# Minibinder edits against a chitin-binding type-3 domain-containing protein

Target, a chitin-binding type-3 domain-containing protein: MRNDILEQAQEIRTSIDSVTGTLADADAAKNPMLFLPWEADTKYAVGDRRRHGGKVYKCLQAHTSQADWEPPAVPALWVVVNVSSPGTIDDPIQASRGMEYEYGKYYLDPEDKKTYLCKRLNETGTIVLYYLPHELIGQYFEEVT

Starting minibinder: SRAERLIEEFLKMFRSGKATEEELLDIFENILEEIKDDKEIYKIFYMEYKRLKVYLKVKRKLQ

Predicted structure:
Amino acid sequence: MRNDILEQAQEIRTSIDSVTGTLADADAAKNPMLFLPWEADTKYAVGDRRRHGGKVYKCLQAHTSQADWEPPAVPALWVVVNVSSPGTIDDPIQASRGMEYEYGKYYLDPEDKKTYLCKRLNETGTIVLYYLPHELIGQYFEEVT
Amino acid sequence: SRAERLIEEFLKMFRSGKATEEELLDIFENILEEIKDDKEIYKIFYMEYKRLKVYLKVKRKLQ
């Protein structure tokens, strides 16, 4: 009886996990309660998403977690899934190294706290850049102030 | 047990994709009432109940 109910609880968890795993990152970032909390001593695969500190993190490399490896402490293993901002001058997207930047959008550089426009003559679409905006001034970013 | 039957019915309804938000929440709430005296089991199911509610709200907005 009780053991059967605990097994059924696992089936419910698995069923809910299967549908939440299909959510786009933008929806995931807005709904951290959908995701199980990060746990130590747990095997993670690339793309797994977990809640920690009110945020959703995505696993970057397959690994088994350890107690001192909470997602904020190990950026090689976890990246925060950000709540999407519109990327306007008044509400810029927070920049990070390795993110996909969209031409015509505004980005807040976390190191110098300045806003940059992602712009390159006649370019459209997106580009992945492994640098922050202040490191690529004149190439891919123009300082707004 | 009644709890086991309700849980099995929930899984069937959820996996079918045909149940309404109201139907899914109603049956899950009946499960919670059935198991409420076992605090350890209740806590486990209540966590899944919260996740279900958020998922259904998100699903409604995507449609």

No binding was measured: all structures and outcomes here are computed predictions.

## E8S, F14L and R51N

Binder E8 grazed target Q8, and binder F14 lay against target S15, I16 and V19. Binder R51 touched target I16 and L36, formed a salt bridge with D17 and hydrogen-bonded to the L34 backbone. Modelling the variant suggested much poorer binding than the starting design, which remained the incumbent (the best design so far).

No reliable bound arrangement emerged. Asparagine lacks arginine's reach and charge, a plausible cause, though the three edits could not be separated.

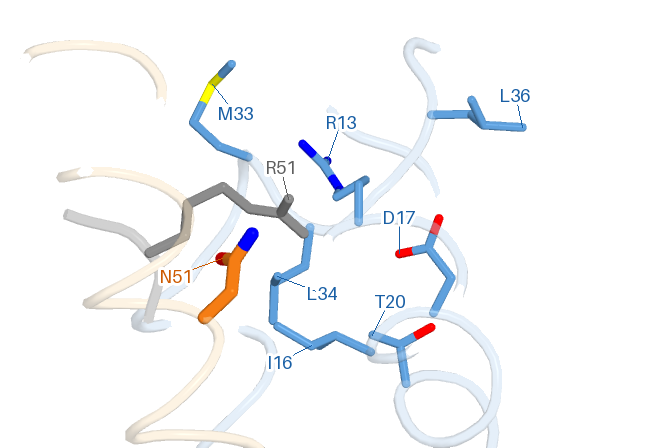
R51N near target I16, D17, L34 and L36, with the old side chain gray, the new one orange and target residues blue. These views use one predicted model apiece and draw its polar contacts as dashes; the text counts only contacts that most of the models share.

## E4D and V58G

Binder E4 touched target M1, I5 and Q8, made a backbone hydrogen bond with Q8 and sat near the like-charged D4. Binder V58 met target N31. Per the model, the pair probably impaired recognition severely, and it was dropped.

The binder's placement became uncertain. Aspartate and especially glycine are poor helix formers, so weakened helices may have mattered.

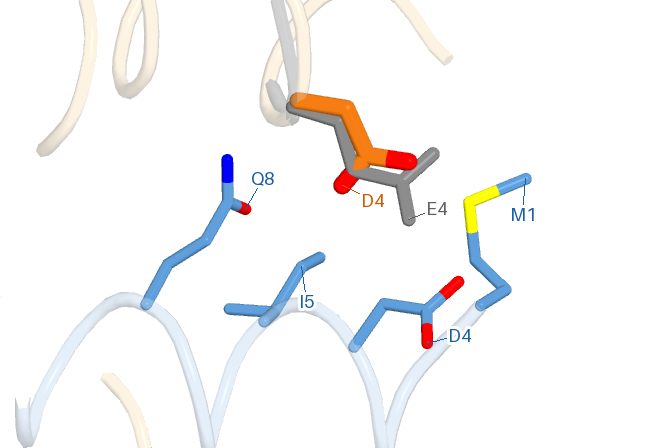
E4D near target M1, D4, I5 and Q8, with the variant laid onto the earlier design's pose.

## A3G and R51M

Binder A3 only brushed target I5, while binder R51 linked target D17 to the hydrophobic patch at I16 and L36. The edits likely disfavored complex formation strongly and were discarded.

The model found no convincing pose. Methionine is long but cannot replace arginine's salt bridge or hydrogen bond. That loss seemed the likelier cause, although glycine could also have loosened helix 1.

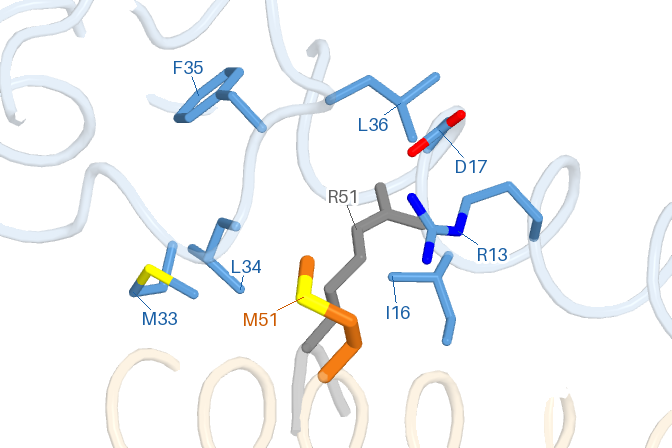
R51M near target I16, D17, L34 and L36.

## S1A and E40R

Binder S1 touched target M1, and binder E40 paired with target R2. The variant was predicted to associate about as readily as the incumbent, which stayed.

Binder A1 had no stable partner, and R40 skimmed target L6. Binder D38 also lost its salt bridge to target R2, while binder I41 shifted from R2 to L6. Charge pairing at the target's N-terminus therefore appeared dispensable.

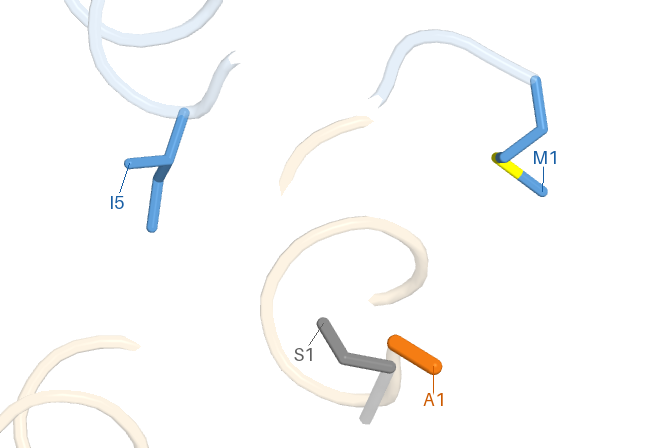
S1A near target M1 and I5.

## E4S, E40Y and L52F

Binder E4 lay along target M1, I5 and Q8, binder E40 paired with target R2, and binder L52 just reached target I16. Modelling suggested essentially unchanged binding, and the edits were not kept.

Binder S4 hydrogen-bonded to target Q8, Y40 met target L6, and F52 rested on target I16. Binder Y55 gained target T20, but binder F14 lost target I16 and binder F45 lost target I12. Gains and losses may have cancelled.

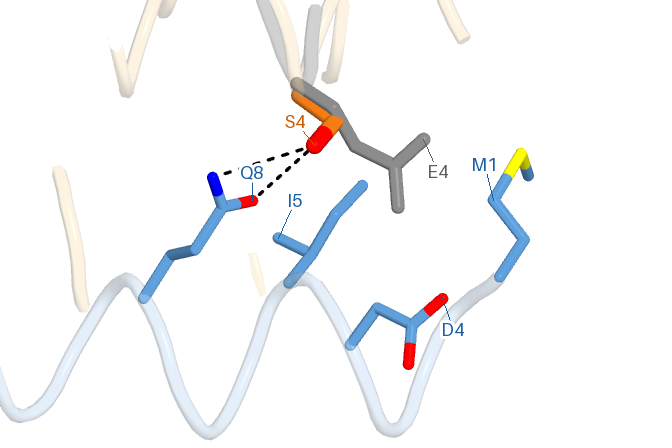
E4S near target M1, D4, I5 and Q8.

## I41L

Binder I41 sat against target R2 and I5. Per the model, the edit probably left recognition intact, and the incumbent stood.

Leucine kept both partners and added target L6. Extra hydrophobic contact at this end of the interface apparently offered little.

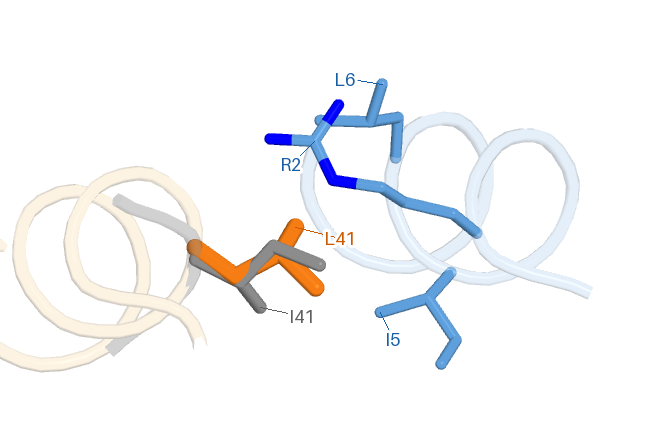
I41L near target R2, I5 and L6.

## F14L and F45N

Binder F14 covered target S15, I16 and V19, and binder F45 covered target I5, A9 and I12. The edits likely disfavored complex formation and were rejected.

Binder L14 retained only target S15, and N45 made faint contact with target A9 and I12. Both rings had shielded the hydrophobic face of the target helix, which smaller side chains probably did less well. Their separate shares were unresolved.

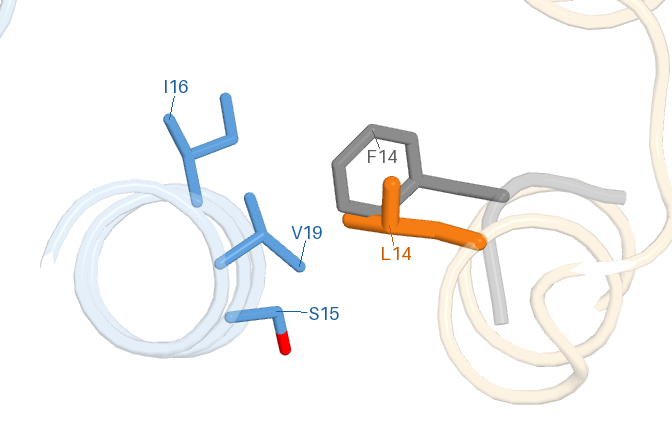
F14L near target S15, I16 and V19.

## E4M

Binder E4 touched target M1, I5 and Q8, close to the acidic D4. The variant was predicted to associate as readily as the incumbent and was not adopted.

Methionine lay against target D4, I5 and Q8, and binder R15 gained a hydrogen bond to target S15. Removing the like-charge pairing brought no net benefit, suggesting a permissive position.

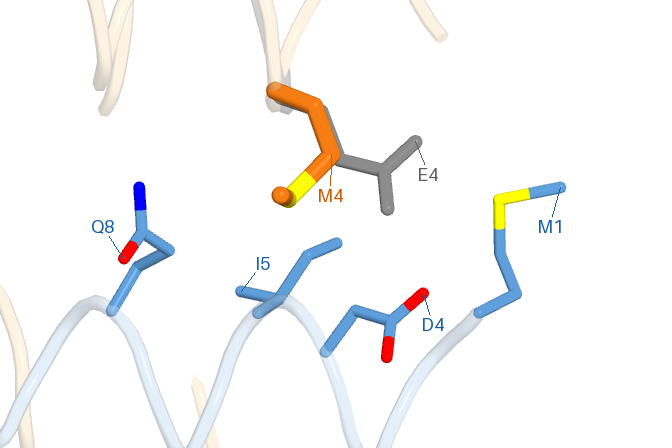
E4M near target M1, D4, I5 and Q8.

## M47I and L62K

Binder M47 grazed the target's own R51, and binder L62 grazed target L23 and D27. Modelling suggested better binding, and this variant became the incumbent.

Binder K62 formed a salt bridge with target D27, while I47 only skimmed target R13 and binder V58 drew back from target N31. Giving the aspartate an oppositely charged partner was the likelier benefit, though neither edit was tested alone.

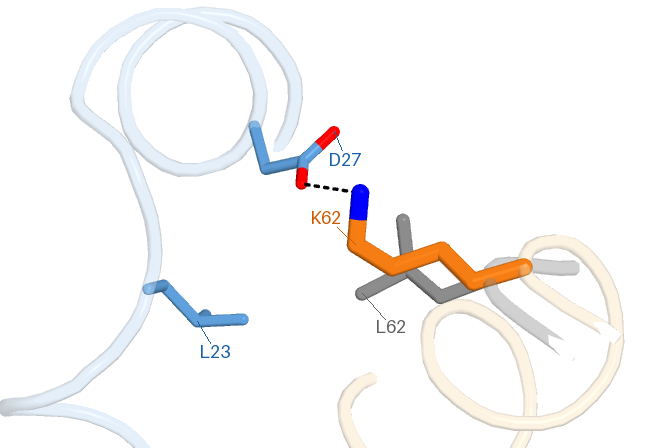
L62K near target L23 and D27.

## R15Q, D38W and R51Y

Binder R15 paired with target E11, and binder D38 with target R2. Binder R51 bonded to target D17 and the L34 backbone, despite the nearby positive R13. Per the model, the edits probably impaired recognition severely, and they were dropped.

No dependable pose was obtained. Each edit removed a salt-bridging side chain, but the bridge to target R2 had proved expendable, which pointed toward the binder's arginines.

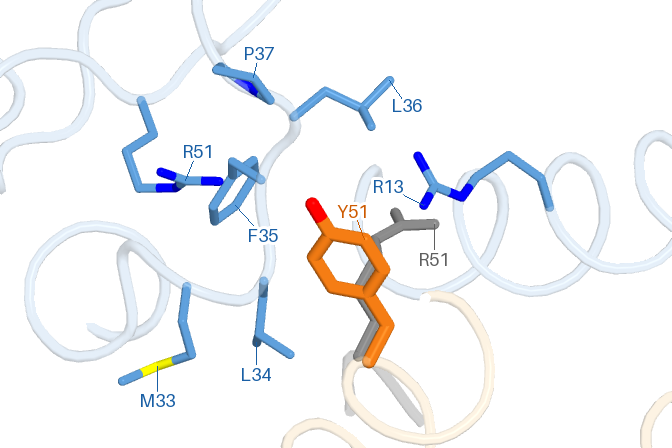
R51Y near target R13, M33, L34 and L36.

## L11Y, K50V and Y55I

Binder L11 touched target E11 and I12, binder K50 had no regular partner, and binder Y55 rested on target V19. The combination likely disfavored complex formation and was set aside.

Binder V50 reached target M33, and I55 met target I16, V19, T20 and L34. However, binder Y11 lost target I12, and the salt bridge from binder R15 to target E11 disappeared. The bulky tyrosine may have unsettled helix 1, outweighing the gains.

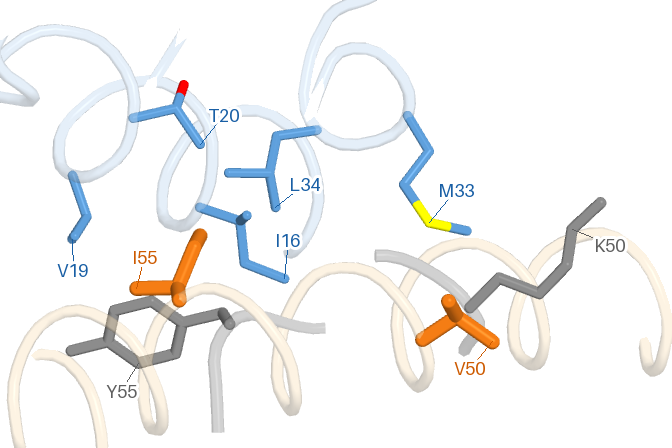
Y55I and K50V near target I16, V19, T20, M33 and L34.

## E8S, R51L and Y55F

Binder E8 sat near the like-charged target E11, binder R51 bonded to target D17 and L34, and binder Y55 touched target V19. The variant was predicted to associate far less readily than the incumbent and was discarded.

Its binding mode was unresolved. Leucine offers none of arginine's polar interactions, and every replacement of binder R51 had coincided with such a collapse, although always alongside other edits.

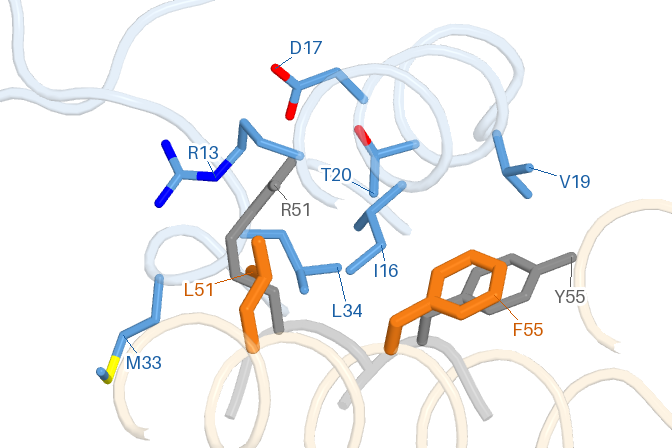
R51L and Y55F near target I16, D17, V19 and L34.

## I44Q, F45N and Y55D

Binder I44 brushed target L6 and A9, binder F45 covered target I5, A9 and I12, and binder Y55 met target V19. Modelling suggested much poorer binding, so the incumbent stayed.

The binder could not be placed with confidence. Polar side chains facing hydrophobic surface would shed water with little in return, which probably undermined helix 3's contribution.

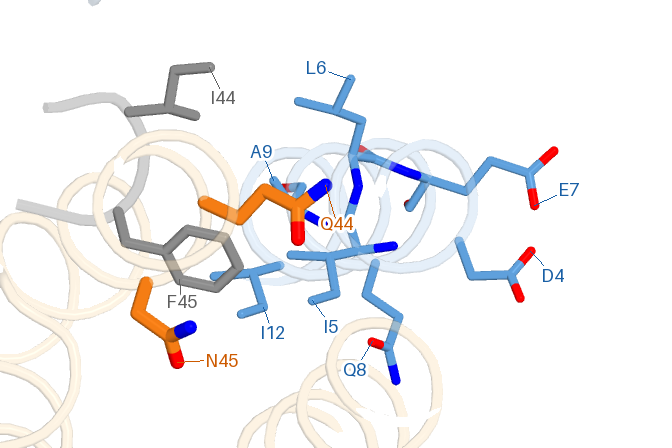
F45N and I44Q near target I5, L6, A9 and I12, with the variant laid onto the earlier design's pose.

## E4M and E48R

Binder E4 lay by target M1, I5 and Q8. Binder E48 touched target I12 and formed a salt bridge with R13. Per the model, the pair probably left recognition intact, and it was not carried forward.

Binder M4 again met target D4, I5 and Q8. Binder R48 lay along target A9, I12 and R13 and hydrogen-bonded to the A9 backbone, perhaps compensating for the lost salt bridge.

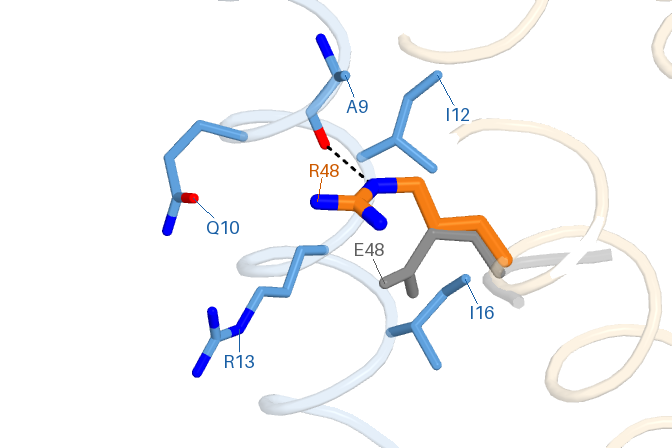
E48R near target A9, I12 and R13.

## V54T and Y55I

Binder V54 touched target N31 and L34, and binder Y55 touched target V19. The edits likely left complex formation unaffected and were not retained.

Threonine, shaped much like valine, kept the same partners. Binder I55 reached target V19, T20, L23 and L34, so a nonaromatic hydrophobe seemed adequate here. This also cast suspicion on the other edits in the earlier Y55I variant.

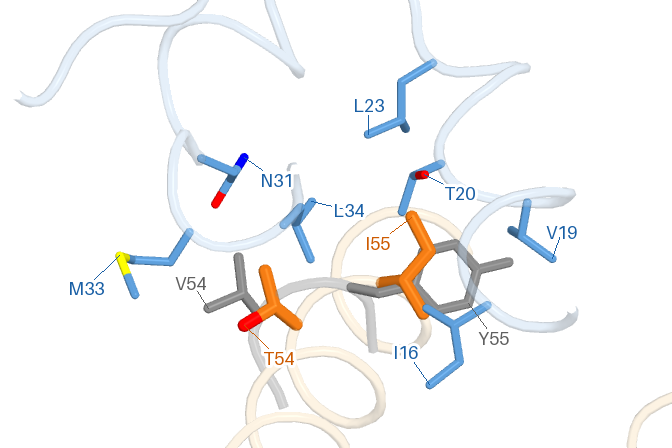
Y55I and V54T near target V19, T20, L23, N31 and L34.

## E48D

Binder E48 lay against target I12 and R13, forming a salt bridge with the latter. The variant was predicted to associate far more readily than the incumbent and replaced it.

Aspartate kept these interactions and added target I16, which binder F14 released. Binder R51 gained a hydrogen bond to target T20, and binder I41 reached target L6. Since arginine had been tolerated here, charge alone could not explain the gain. The shorter acid may have let helix 3 seat better.

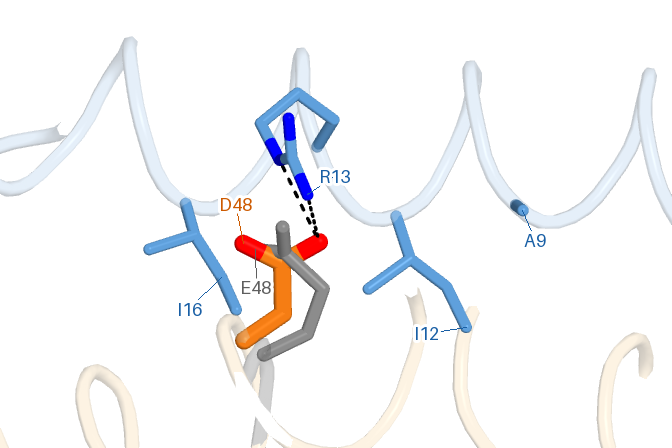
E48D near target I12, R13 and I16.

## I7V, I41D and V54L

Binder I7 touched target Q8 and I12, binder I41 touched target R2, I5 and L6, and binder V54 touched target N31 and L34. Modelling suggested better binding, and all three edits entered the incumbent.

Binder V7 kept its partners, D41 only grazed target L6, and L54 settled against target M33 and L34. Binder Y55 gained target L23, and binder K62 drew against target D27. Better hydrophobic fit at that end may have outweighed losses near the target's N-terminus, though no edit was isolated.

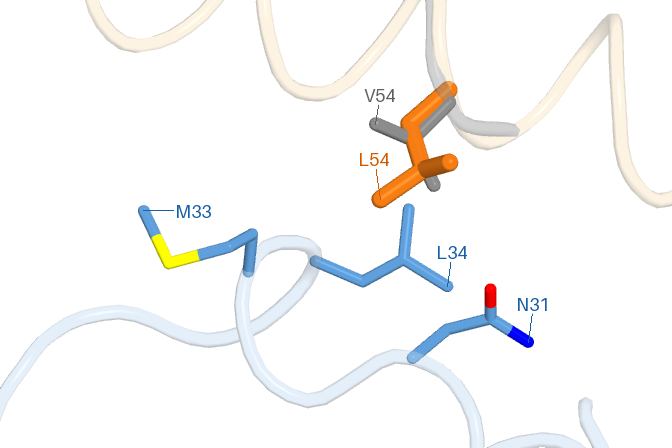
V54L near target N31, M33 and L34.

## R15H, L54W and V58S

Binder R15 paired with target E11, binder L54 touched target M33 and L34, and binder V58 skimmed target L23 and N31. Per the model, the edits probably impaired recognition severely, and they were rejected.

Binder H15 hydrogen-bonded to target S15 in place of the salt bridge, and S58 had no lasting contact. Binder W54 kept leucine's partners, but binder Y55 lost target L23 and binder K62 loosened against target D27. Tryptophan may have wedged this end outward, though the other edits could have contributed.

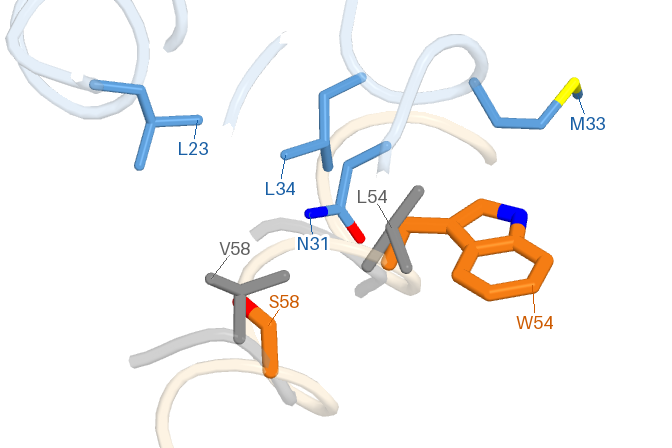
L54W and V58S near target L23, N31, M33 and L34.

## E4Q, E8G and L54V

Binder E4 touched target N3 and Q8, binder E8 brushed target M1 and Q8, and binder L54 met target M33 and L34. The edits likely disfavored complex formation, leaving the incumbent in place.

Binder Q4 and G8 stayed by target Q8. Binder V54 traded target M33 for N31, and binder Y55 lost target L23. Salt bridges from binder D38 and D41 to target R2 did not compensate. This fitted a preference for leucine at 54, although glycine may also have weakened helix 1.

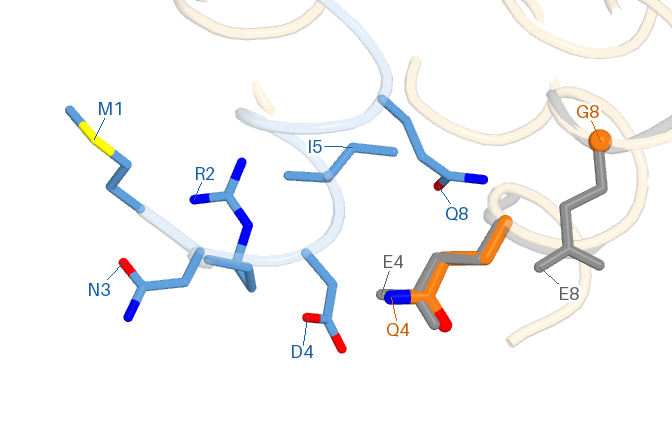
E4Q and E8G near target M1, N3, D4 and Q8.

## Final design

The best design carried I7V, I41D, M47I, E48D, V54L and L62K. It was predicted to bind far better than the start, with a confidently modelled interface.

Final sequence: SRAERLVEEFLKMFRSGKATEEELLDIFENILEEIKDDKEDYKIFYIDYKRLKLYLKVKRKKQ

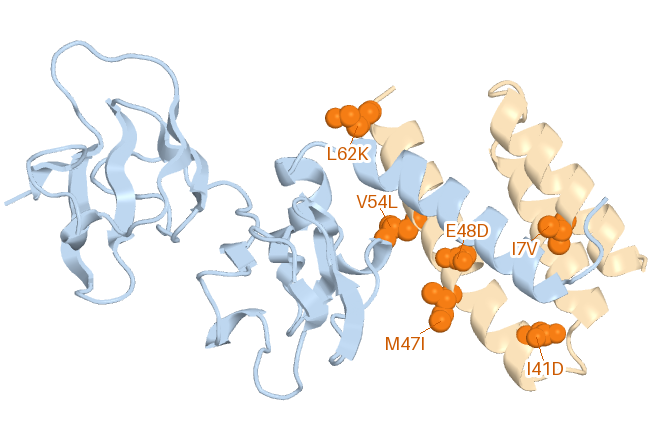
The final complex, with the target pale blue, the binder pale orange and side chains that differ from the start as orange spheres.

## What the target wants from a binder

The predictions favored hydrophobic cover along the target helix from I5 to V19, supplied by binder V7, F10, L11, F14, F28 and F45. Beyond it, they favored leucine at binder position 54 against target M33 and L34, and a hydrophobe at 55 against target V19 and L23.

Among charged residues, they favored arginine at binder position 51 for target D17 and the L34 backbone, and aspartate at 48 for target R13, the only gain traced to a single edit. Binder R15 opposite target E11 and binder K62 opposite target D27 also appeared useful. Binder positions 1, 40 and 41 were permissive, position 4 accepted serine or methionine, and salt bridges to target R2 added little.

The predictions argued against replacing binder R51 or R15, shrinking F14, making 45 or 55 polar, placing bulky aromatics at 11 or 54, and putting glycine in the helices. These cautions came from combined edits, so each remains an inference.